Biochemist: The target is a DUF2188 domain-containing protein from Dyella, possibly just one domain: MTRRPSTAQVAQMIVYSLKQSPDGQWSVCRSGFSLFSDLRLGPAITLAREVARDEHVRSGRTVCVEMPGPESSIRLAQYARPEPIPLVAAA

The starting binder is a nanobody, numbered sequentially rather than by an antibody scheme: QLQLVESGGGLVQAGGSLRLSCTASGSVAVAGWFRQGPGKEREFVAVILLNTGNAYYVDSVKGRFTISRDNAKNTLYLQMNSLKSEDTAVYYCAARVTFLEDAPQYWGKGTRVTVSS

Structure prediction before any mutation:
């Protein structure tokens, strides 16, 4: 049986969100608080990805970066440990 | 209103070092350094979360730059070693007093760093 992420693993994932203010500038947010704001989109994505990757390295937890999409959030990056492949795959 | 004053910029040869300082007029929750090279967008360089002390760096400066702080002086430092010509930029200090999403972010006026070959 192939290993799949469980709902509990997804719920424990750390999420960095990009949010746009009315003036068109972007913020990098974690858990409802802002780390930096007043950024162009490119620099905001770079900051969010670097912070997310380094948090993953320091903590071992799954970390992702999201931004708003037309109907749902778009995942820009995800940092996770590779899951072991089971010795015997079962269907 | 928080004020941020940078200093320490200048002309330096490749391979050299500089230390930038940013003095804040009060306590901050998160602070960092951004830079804008000629014809480029402002980019993230280094940030520090003051509640944990965790620091983060863009890949191009890891191992060469170190962000640090002196809480008694409300001063943030960027030690820049092994400087390269691509590090030429105006370096800006940025900070937030709180993590609240609607709180303002403050920027310094910037300090120029020029790395010559």
């Amino acid at each position: 049986m192939t290993r799949r992420p469980s709902t509990a693993q997804v719920a424990q994932m750390i999420v960095y969100s990009l949010k746009q203010s009315p003036d068109g500038q972007w913020s990098v947010c974690r858990s409802g608080f802002s780390l930096f704001s007043d950024l162009r989109l490119g620099p905001a994505i770079t900051l969010a990805r670097e912070v997310a990757r380094d948090e993953h390295v320091r903590s071992g937890r799954t970390v992702c970066v999201e931004m708003p999409g037309p109907e749902s959030s778009i995942r820009l990056a995800q940092y996770a440990r590779p899951e072991p492949i089971p010795l015997v795959a079962a269907a | 209103q928080l004020q941020l004053v940078e200093s320490g910029g200048g002309l330096v040869q490749a391979g050299g070092s500089l230390r930038l300082s940013c003095t804040a007029s009060g306590s901050v929750a998160v602070a960092g350094w951004f830079r804008q090279g000629p014809g480029k967008e402002r980019e993230f360089v280094a940030v520090i979360l003051l509640n944990t002390g965790n620091a983060y760096y863009v890949d191009s400066v890891k191992g060469r730059f170190t962000i640090s702080r002196d809480n008694a002086k409300n001063t943030l430092y960027l030690q820049m070693n092994s400087l390269k010509s691509e590090d030429t930029a105006v370096y800006y200090c940025a900070a937030r007093v709180t993590f609240l999403e609607d709180a303002p972010q403050y920027w310094g006026k910037g300090t120029r760093v020029t790395v010559s070959s």

Where do they meet?

Structural biologist: The nanobody covers target residues Phe33 to Leu39, a strand and loop, and a neighbouring helix bearing Leu47, Val51 and Asp54. All structures and binding effects here are computed predictions, not laboratory measurements.

Biochemist: Each trial modifies the best design so far. Is p.Arg96Gly/p.Phe99Trp a gain, loss, or wash?

Structural biologist: A large predicted loss. Binder Arg96 originally hydrogen-bonds to target Ser34 and Ser37, while binder Phe99 rests against target Phe33 and Leu35. The variant has no reliable pose, and neither replacement can be singled out.

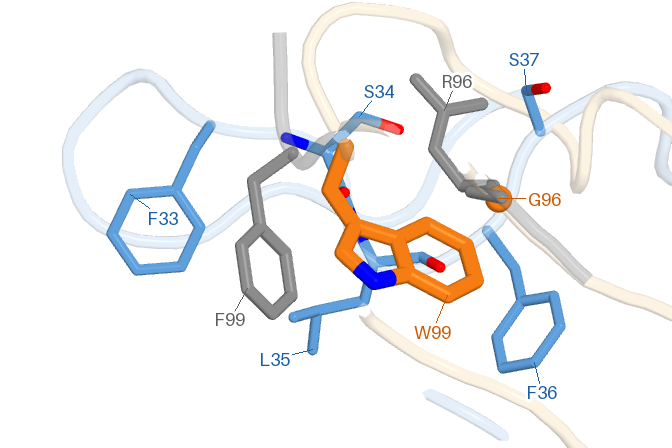
Replacements p.Arg96Gly/p.Phe99Trp overlaid on the earlier pose, with old side chains gray, new ones orange and target Phe33 to Ser37 blue. In every panel, a dashed line is a polar contact in that particular model; some don't hold up in repeat predictions, and the text doesn't count them.

Biochemist: Which way does p.Gly32Val/p.Leu100Thr shift affinity?

Structural biologist: Sharply downward, in the prediction. Binder Gly32 and Leu100 only graze target Phe36 and Ser34, respectively. Valine may crowd that ring, but the variant's placement is too uncertain to tell.

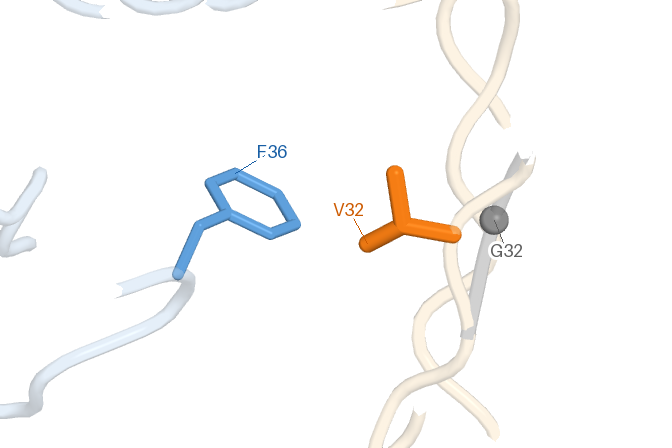
Replacement p.Gly32Val beside target Phe36.

Biochemist: What would you expect p.Phe99Leu/p.Glu101Pro to do to binding?

Structural biologist: I expect it to strengthen greatly, and both replacements carry forward. Binder Leu99 preserves the packing against target Phe33 and Leu35 and the backbone hydrogen bond with Ser34. Binder Pro101 gives up a salt bridge to target Lys19 and merely brushes target Gly32 and Ser34. The contacts don't explain the gain; proline may stiffen the loop in a useful shape.

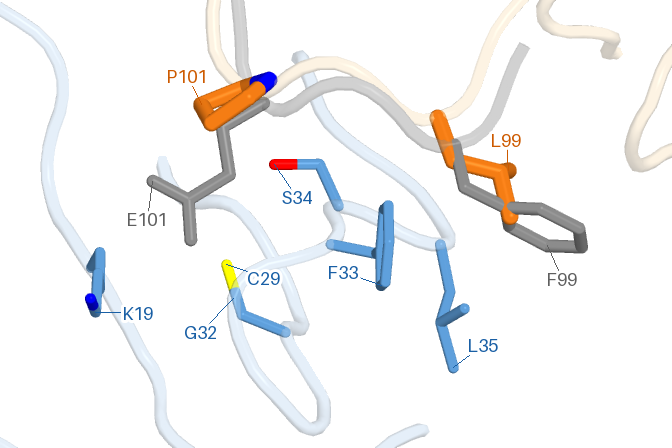
Replacements p.Phe99Leu/p.Glu101Pro with target Lys19, Cys29 and Gly32 to Leu35.

Biochemist: Quick check on p.Arg96Phe: gain, loss, or wash?

Structural biologist: A large computed loss, with no dependable pose. A phenyl ring cannot supply arginine's hydrogen bonds to target Ser37 and the Ser34 backbone, which may be why.

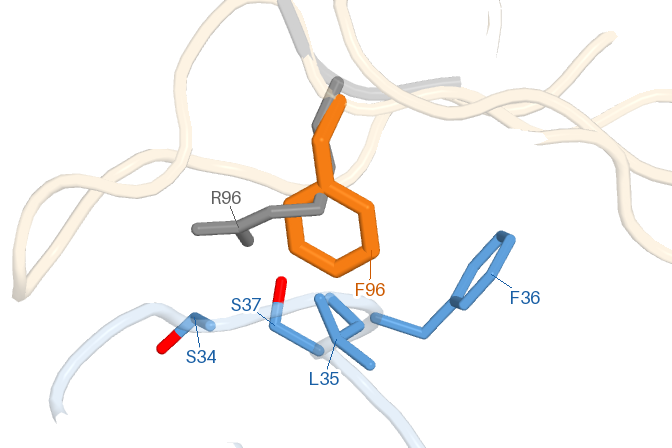
Replacement p.Arg96Phe overlaid on the earlier pose, beside target Ser34 to Ser37.

Biochemist: Predict the direction of affinity for p.Leu99Tyr.

Structural biologist: Downward; predicted affinity drops. Tyrosine retains target Phe33 and the backbone bond to Ser34 but loses Leu35. Its longer, hydroxyl-tipped side chain probably fits this greasy patch less well.

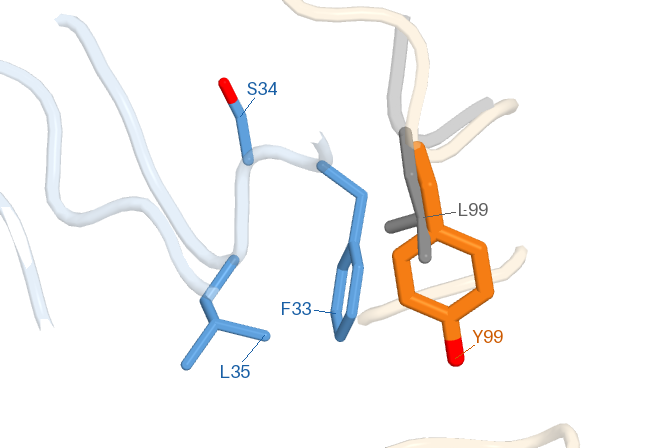
Replacement p.Leu99Tyr with target Phe33, Ser34 and Leu35.

Biochemist: What should p.Ala31Gly/p.Pro101Gly do to binding, if anything?

Structural biologist: Weaken it greatly, the prediction says, and no convincing pose emerges. Binder Ala31 and Pro101 hardly touch the target, so the glycines may hurt by loosening their loops.

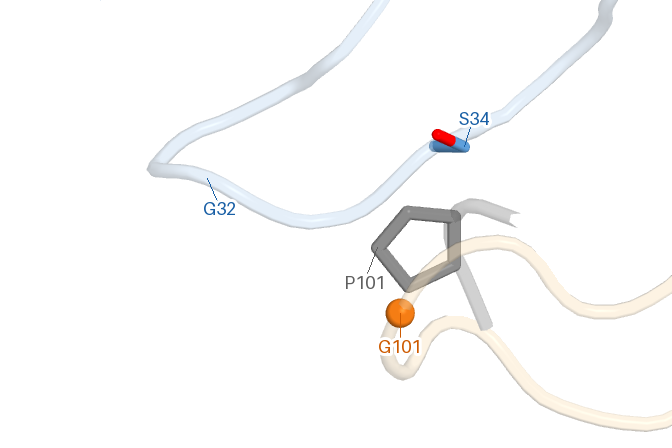
Replacement p.Pro101Gly near target Gly32 and Ser34.

Biochemist: Gain, loss, or wash for p.Arg96Tyr/p.Leu99Ile?

Structural biologist: A heavy predicted loss. Both original residues grip the target strand around Ser34 and Leu35. The variant cannot be placed reliably, and the effects of losing arginine and moving leucine's branch point are inseparable here.

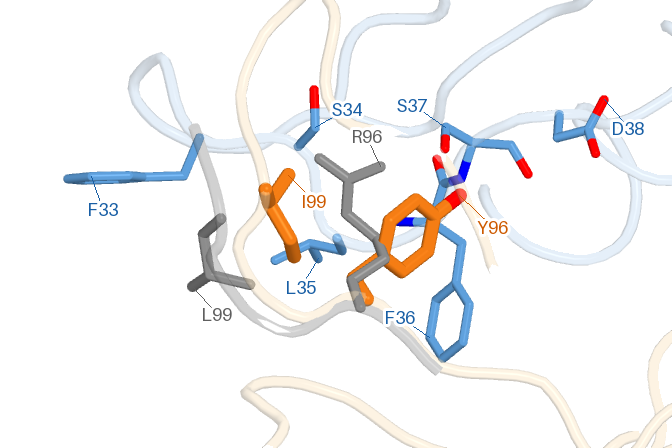
Replacements p.Arg96Tyr/p.Leu99Ile overlaid on the earlier pose, with target Phe33 to Asp38.

Biochemist: Where does p.Gly32Phe/p.Val47Phe send affinity?

Structural biologist: Far down, as modelled. Binder Val47 sits against target Phe36 and Leu47, and binder Gly32 borders the same ring. Two added aromatics may overfill that space, though there is no trustworthy pose to show it.

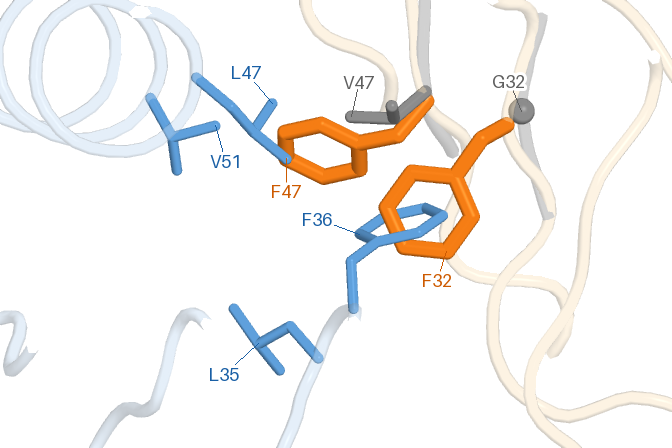
Replacements p.Gly32Phe/p.Val47Phe overlaid on the earlier pose, with target Leu35, Phe36, Leu47 and Val51.

Biochemist: What do you expect from p.Pro101Ser?

Structural biologist: Much weaker predicted binding. Serine skims target Gly32 and Ser34 just as proline does, so contacts offer no explanation. This single replacement suggests that proline's ring matters by restraining the backbone.

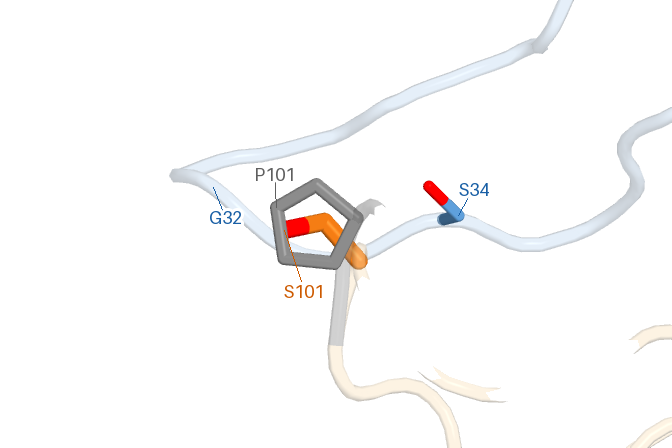
Replacement p.Pro101Ser near target Gly32 and Ser34.

Biochemist: Is p.Arg96Lys a gain, loss, or wash?

Structural biologist: Roughly a wash in the prediction, so arginine stays. Lysine also hydrogen-bonds to target Ser34 and Ser37 and lies along Leu35 and Phe36. Either long, positively charged donor appears to serve.

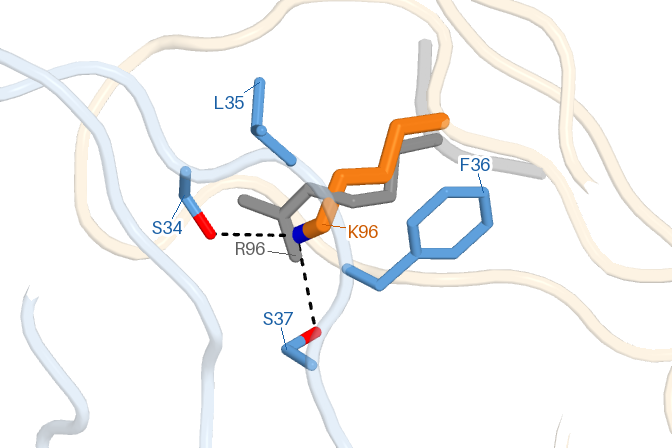
Replacement p.Arg96Lys along target Ser34 to Ser37.

Biochemist: Which way does affinity move with p.Val30Leu/p.Leu99Tyr?

Structural biologist: Steeply down, by computation. Binder Leu30 reaches target Leu35 as well as Phe36, while binder Tyr99 again loses target Leu35. Tyrosine is unfavorable alone, and the added leucine contact does not rescue it.

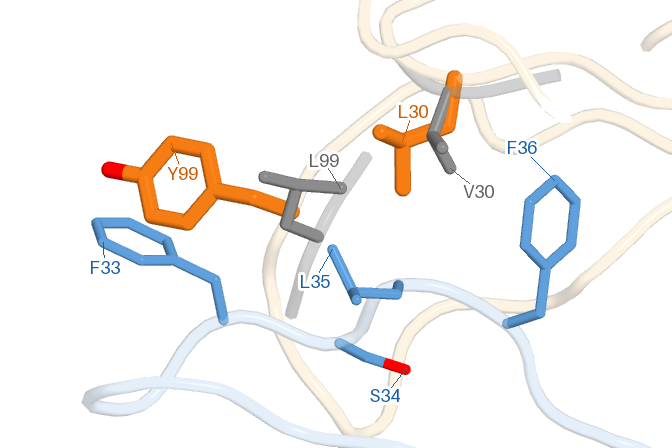
Replacements p.Val30Leu/p.Leu99Tyr with target Phe33 to Phe36.

Biochemist: How should p.Arg96Ser affect binding?

Structural biologist: It is predicted to weaken greatly, with no settled pose. Serine can hydrogen-bond, but is probably too short to span target Ser34 to Ser37 as arginine does.

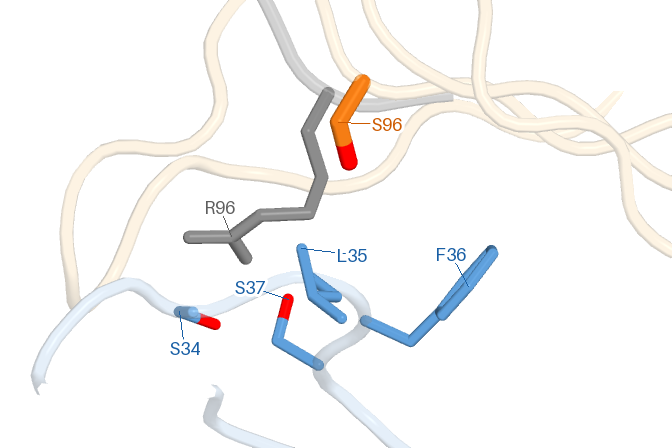
Replacement p.Arg96Ser beside target Ser34 to Ser37.

Biochemist: Quick check on p.Leu49Val/p.Leu99Phe: gain, loss, or wash?

Structural biologist: A predicted loss. Shortening binder Leu49 removes its contact with target Leu35, whereas binder Phe99 keeps leucine's partners. The missing packing is a plausible cause, but this trial does not isolate it.

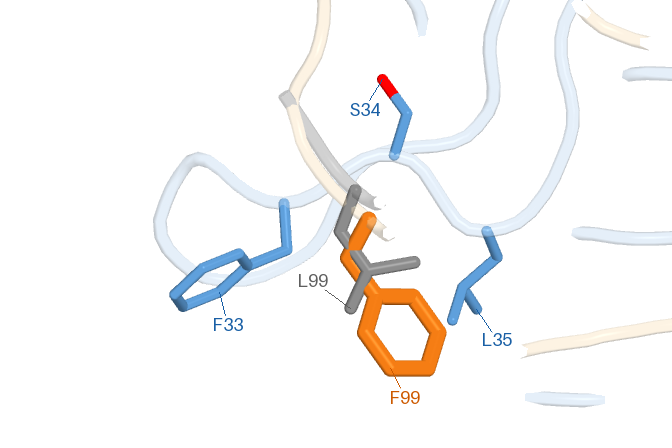
Replacement p.Leu99Phe with target Phe33, Ser34 and Leu35.

Biochemist: Predict the affinity shift for p.Leu99Ser/p.Pro101Glu.

Structural biologist: A large drop is expected. Binder Ser99 loses target Leu35, and binder Arg96 loses its packing against target Ser34. Glutamate restores the salt bridge to target Lys19, apparently too little compensation for giving up leucine and proline.

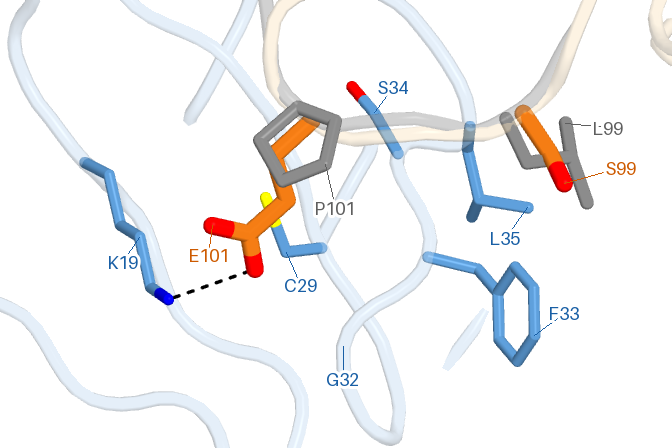
Replacements p.Leu99Ser/p.Pro101Glu with target Lys19, Cys29 and Gly32 to Leu35.

Biochemist: What would p.Tyr56Trp do to binding strength?

Structural biologist: Reduce it greatly, as modelled. Tryptophan still meets target Val51 and Asp54, but binder Val30, Phe44 and Trp107 lose their packing against target Phe36, Glu50 and Leu39, respectively. Although binder Ala94 regains target Phe36, the larger ring seems to unsettle the wider interface.

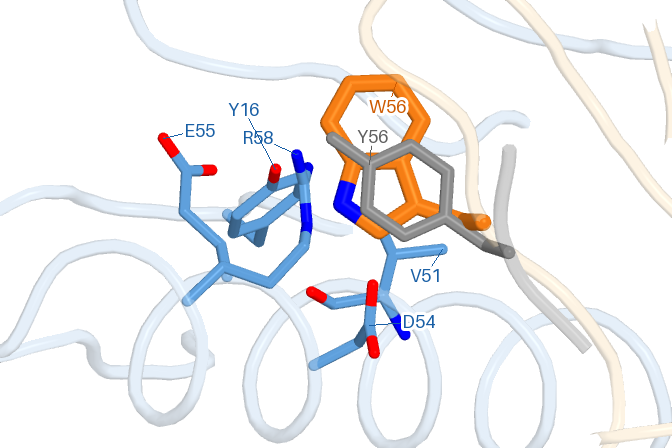
Replacement p.Tyr56Trp with target Tyr16, Val51, Asp54, Glu55 and Arg58.

Biochemist: Gain, loss, or wash for p.Val30Thr?

Structural biologist: A predicted gain, and it joins the best design so far. Threonine keeps valine's contact with target Phe36, adds packing against Leu35 and hydrogen-bonds to that residue's backbone. The hydroxyl probably helps by finding a polar partner without adding bulk.

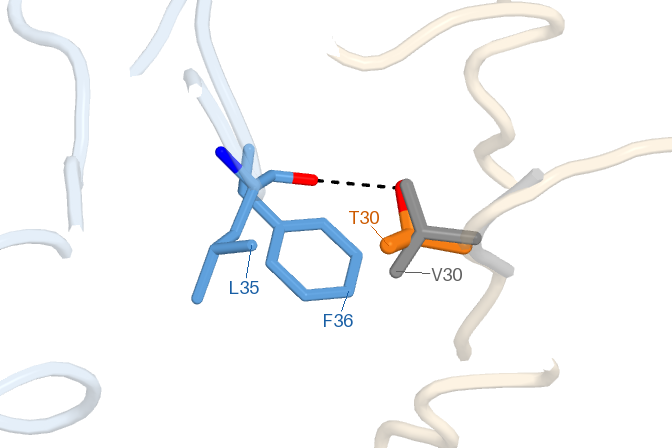
Replacement p.Val30Thr beside target Leu35 and Phe36.

Biochemist: In which direction does p.Arg96Tyr/p.Gln105Thr move affinity?

Structural biologist: Far downward in the prediction, leaving no credible pose. Binder Arg96 and Gln105 both touch target Phe36 and hydrogen-bond to Ser37, so replacing them together may dismantle a shared anchor.

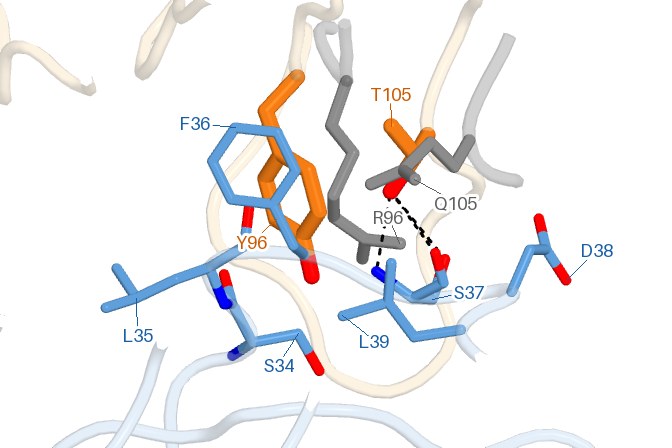
Replacements p.Arg96Tyr/p.Gln105Thr with target Ser34 to Leu39.

Biochemist: What do you expect p.Gly32Leu to do?

Structural biologist: Greatly weaken predicted binding. Leucine presses against target Phe36, which glycine only grazes, and the pose shifts. Binder Tyr56 gains contacts on the target helix, but binder Thr30 loses packing against target Leu35, and binder Glu41 against target Arg40 and Pro43. Glycine seems to leave room that the target's ring needs.

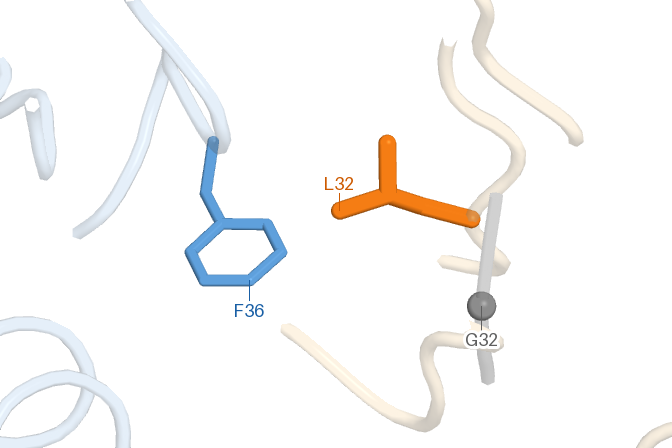
Replacement p.Gly32Leu beside target Phe36.

Biochemist: And p.Gln105Thr alone: gain, loss, or wash?

Structural biologist: A large computed loss. Threonine retains target Phe36 and the Ser37 backbone bond, even adding another bond to Ser37, so local contacts don't explain it. Elsewhere, binder Thr30 and Leu99 lose packing against target Leu35, which may outweigh gains such as a salt bridge from binder Glu41 to target Arg40.

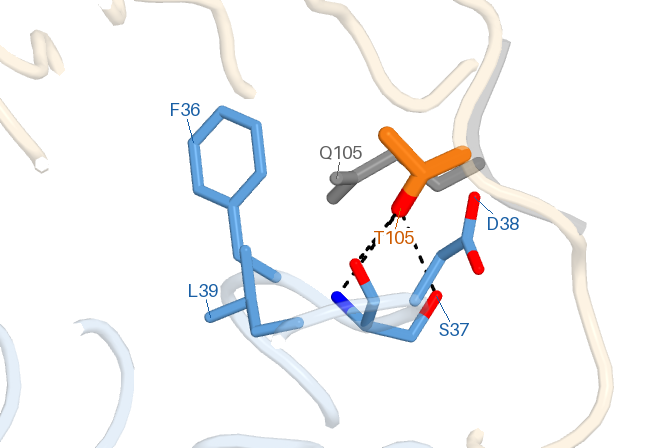
Replacement p.Gln105Thr with target Phe36 to Leu39.

Biochemist: Which design is best overall?

Structural biologist: The one carrying p.Val30Thr/p.Phe99Leu/p.Glu101Pro, with a confidently modelled interface and far better predicted binding than the start: QLQLVESGGGLVQAGGSLRLSCTASGSVATAGWFRQGPGKEREFVAVILLNTGNAYYVDSVKGRFTISRDNAKNTLYLQMNSLKSEDTAVYYCAARVTLLPDAPQYWGKGTRVTVSS

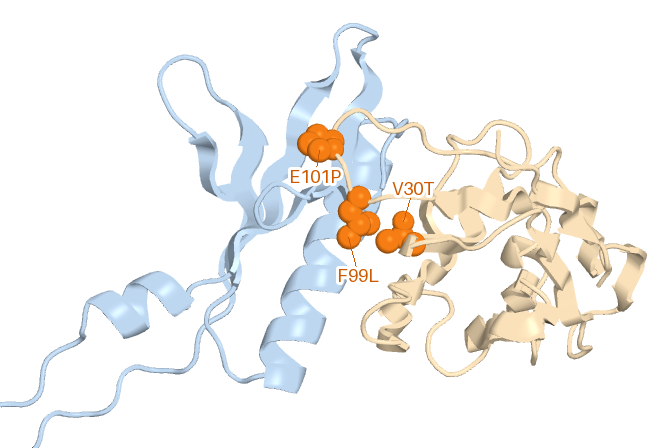
The final complex, with the target pale blue, the binder pale orange and binder Thr30, Leu99 and Pro101 as orange spheres.

Biochemist: What does this target want from a binder?

Structural biologist: The predictions favor a close grip on target Phe33 to Ser37, combining hydrophobic packing with backbone hydrogen bonds. On the binder, that means a small hydroxyl-bearing threonine at 30, arginine or lysine at 96, leucine at 99 and glutamine at 105, with Leu49 helping to cover target Leu35. Binder Pro101 and Gly32 hardly touch the target, yet appear to supply rigidity and room. Against the target helix, the favored design keeps binder Phe44, Val47 and Tyr56 for packing, with binder Asp59 and Lys62 forming salt bridges.

The predictions disfavor bulk at binder position 32, tryptophan at 56, short or aromatic residues at 96, tyrosine at 99, flexible residues at 101 and threonine at 105. Several variants that add a contact while loosening their hold on target Leu35 fare worse, so judge each replacement across the whole interface.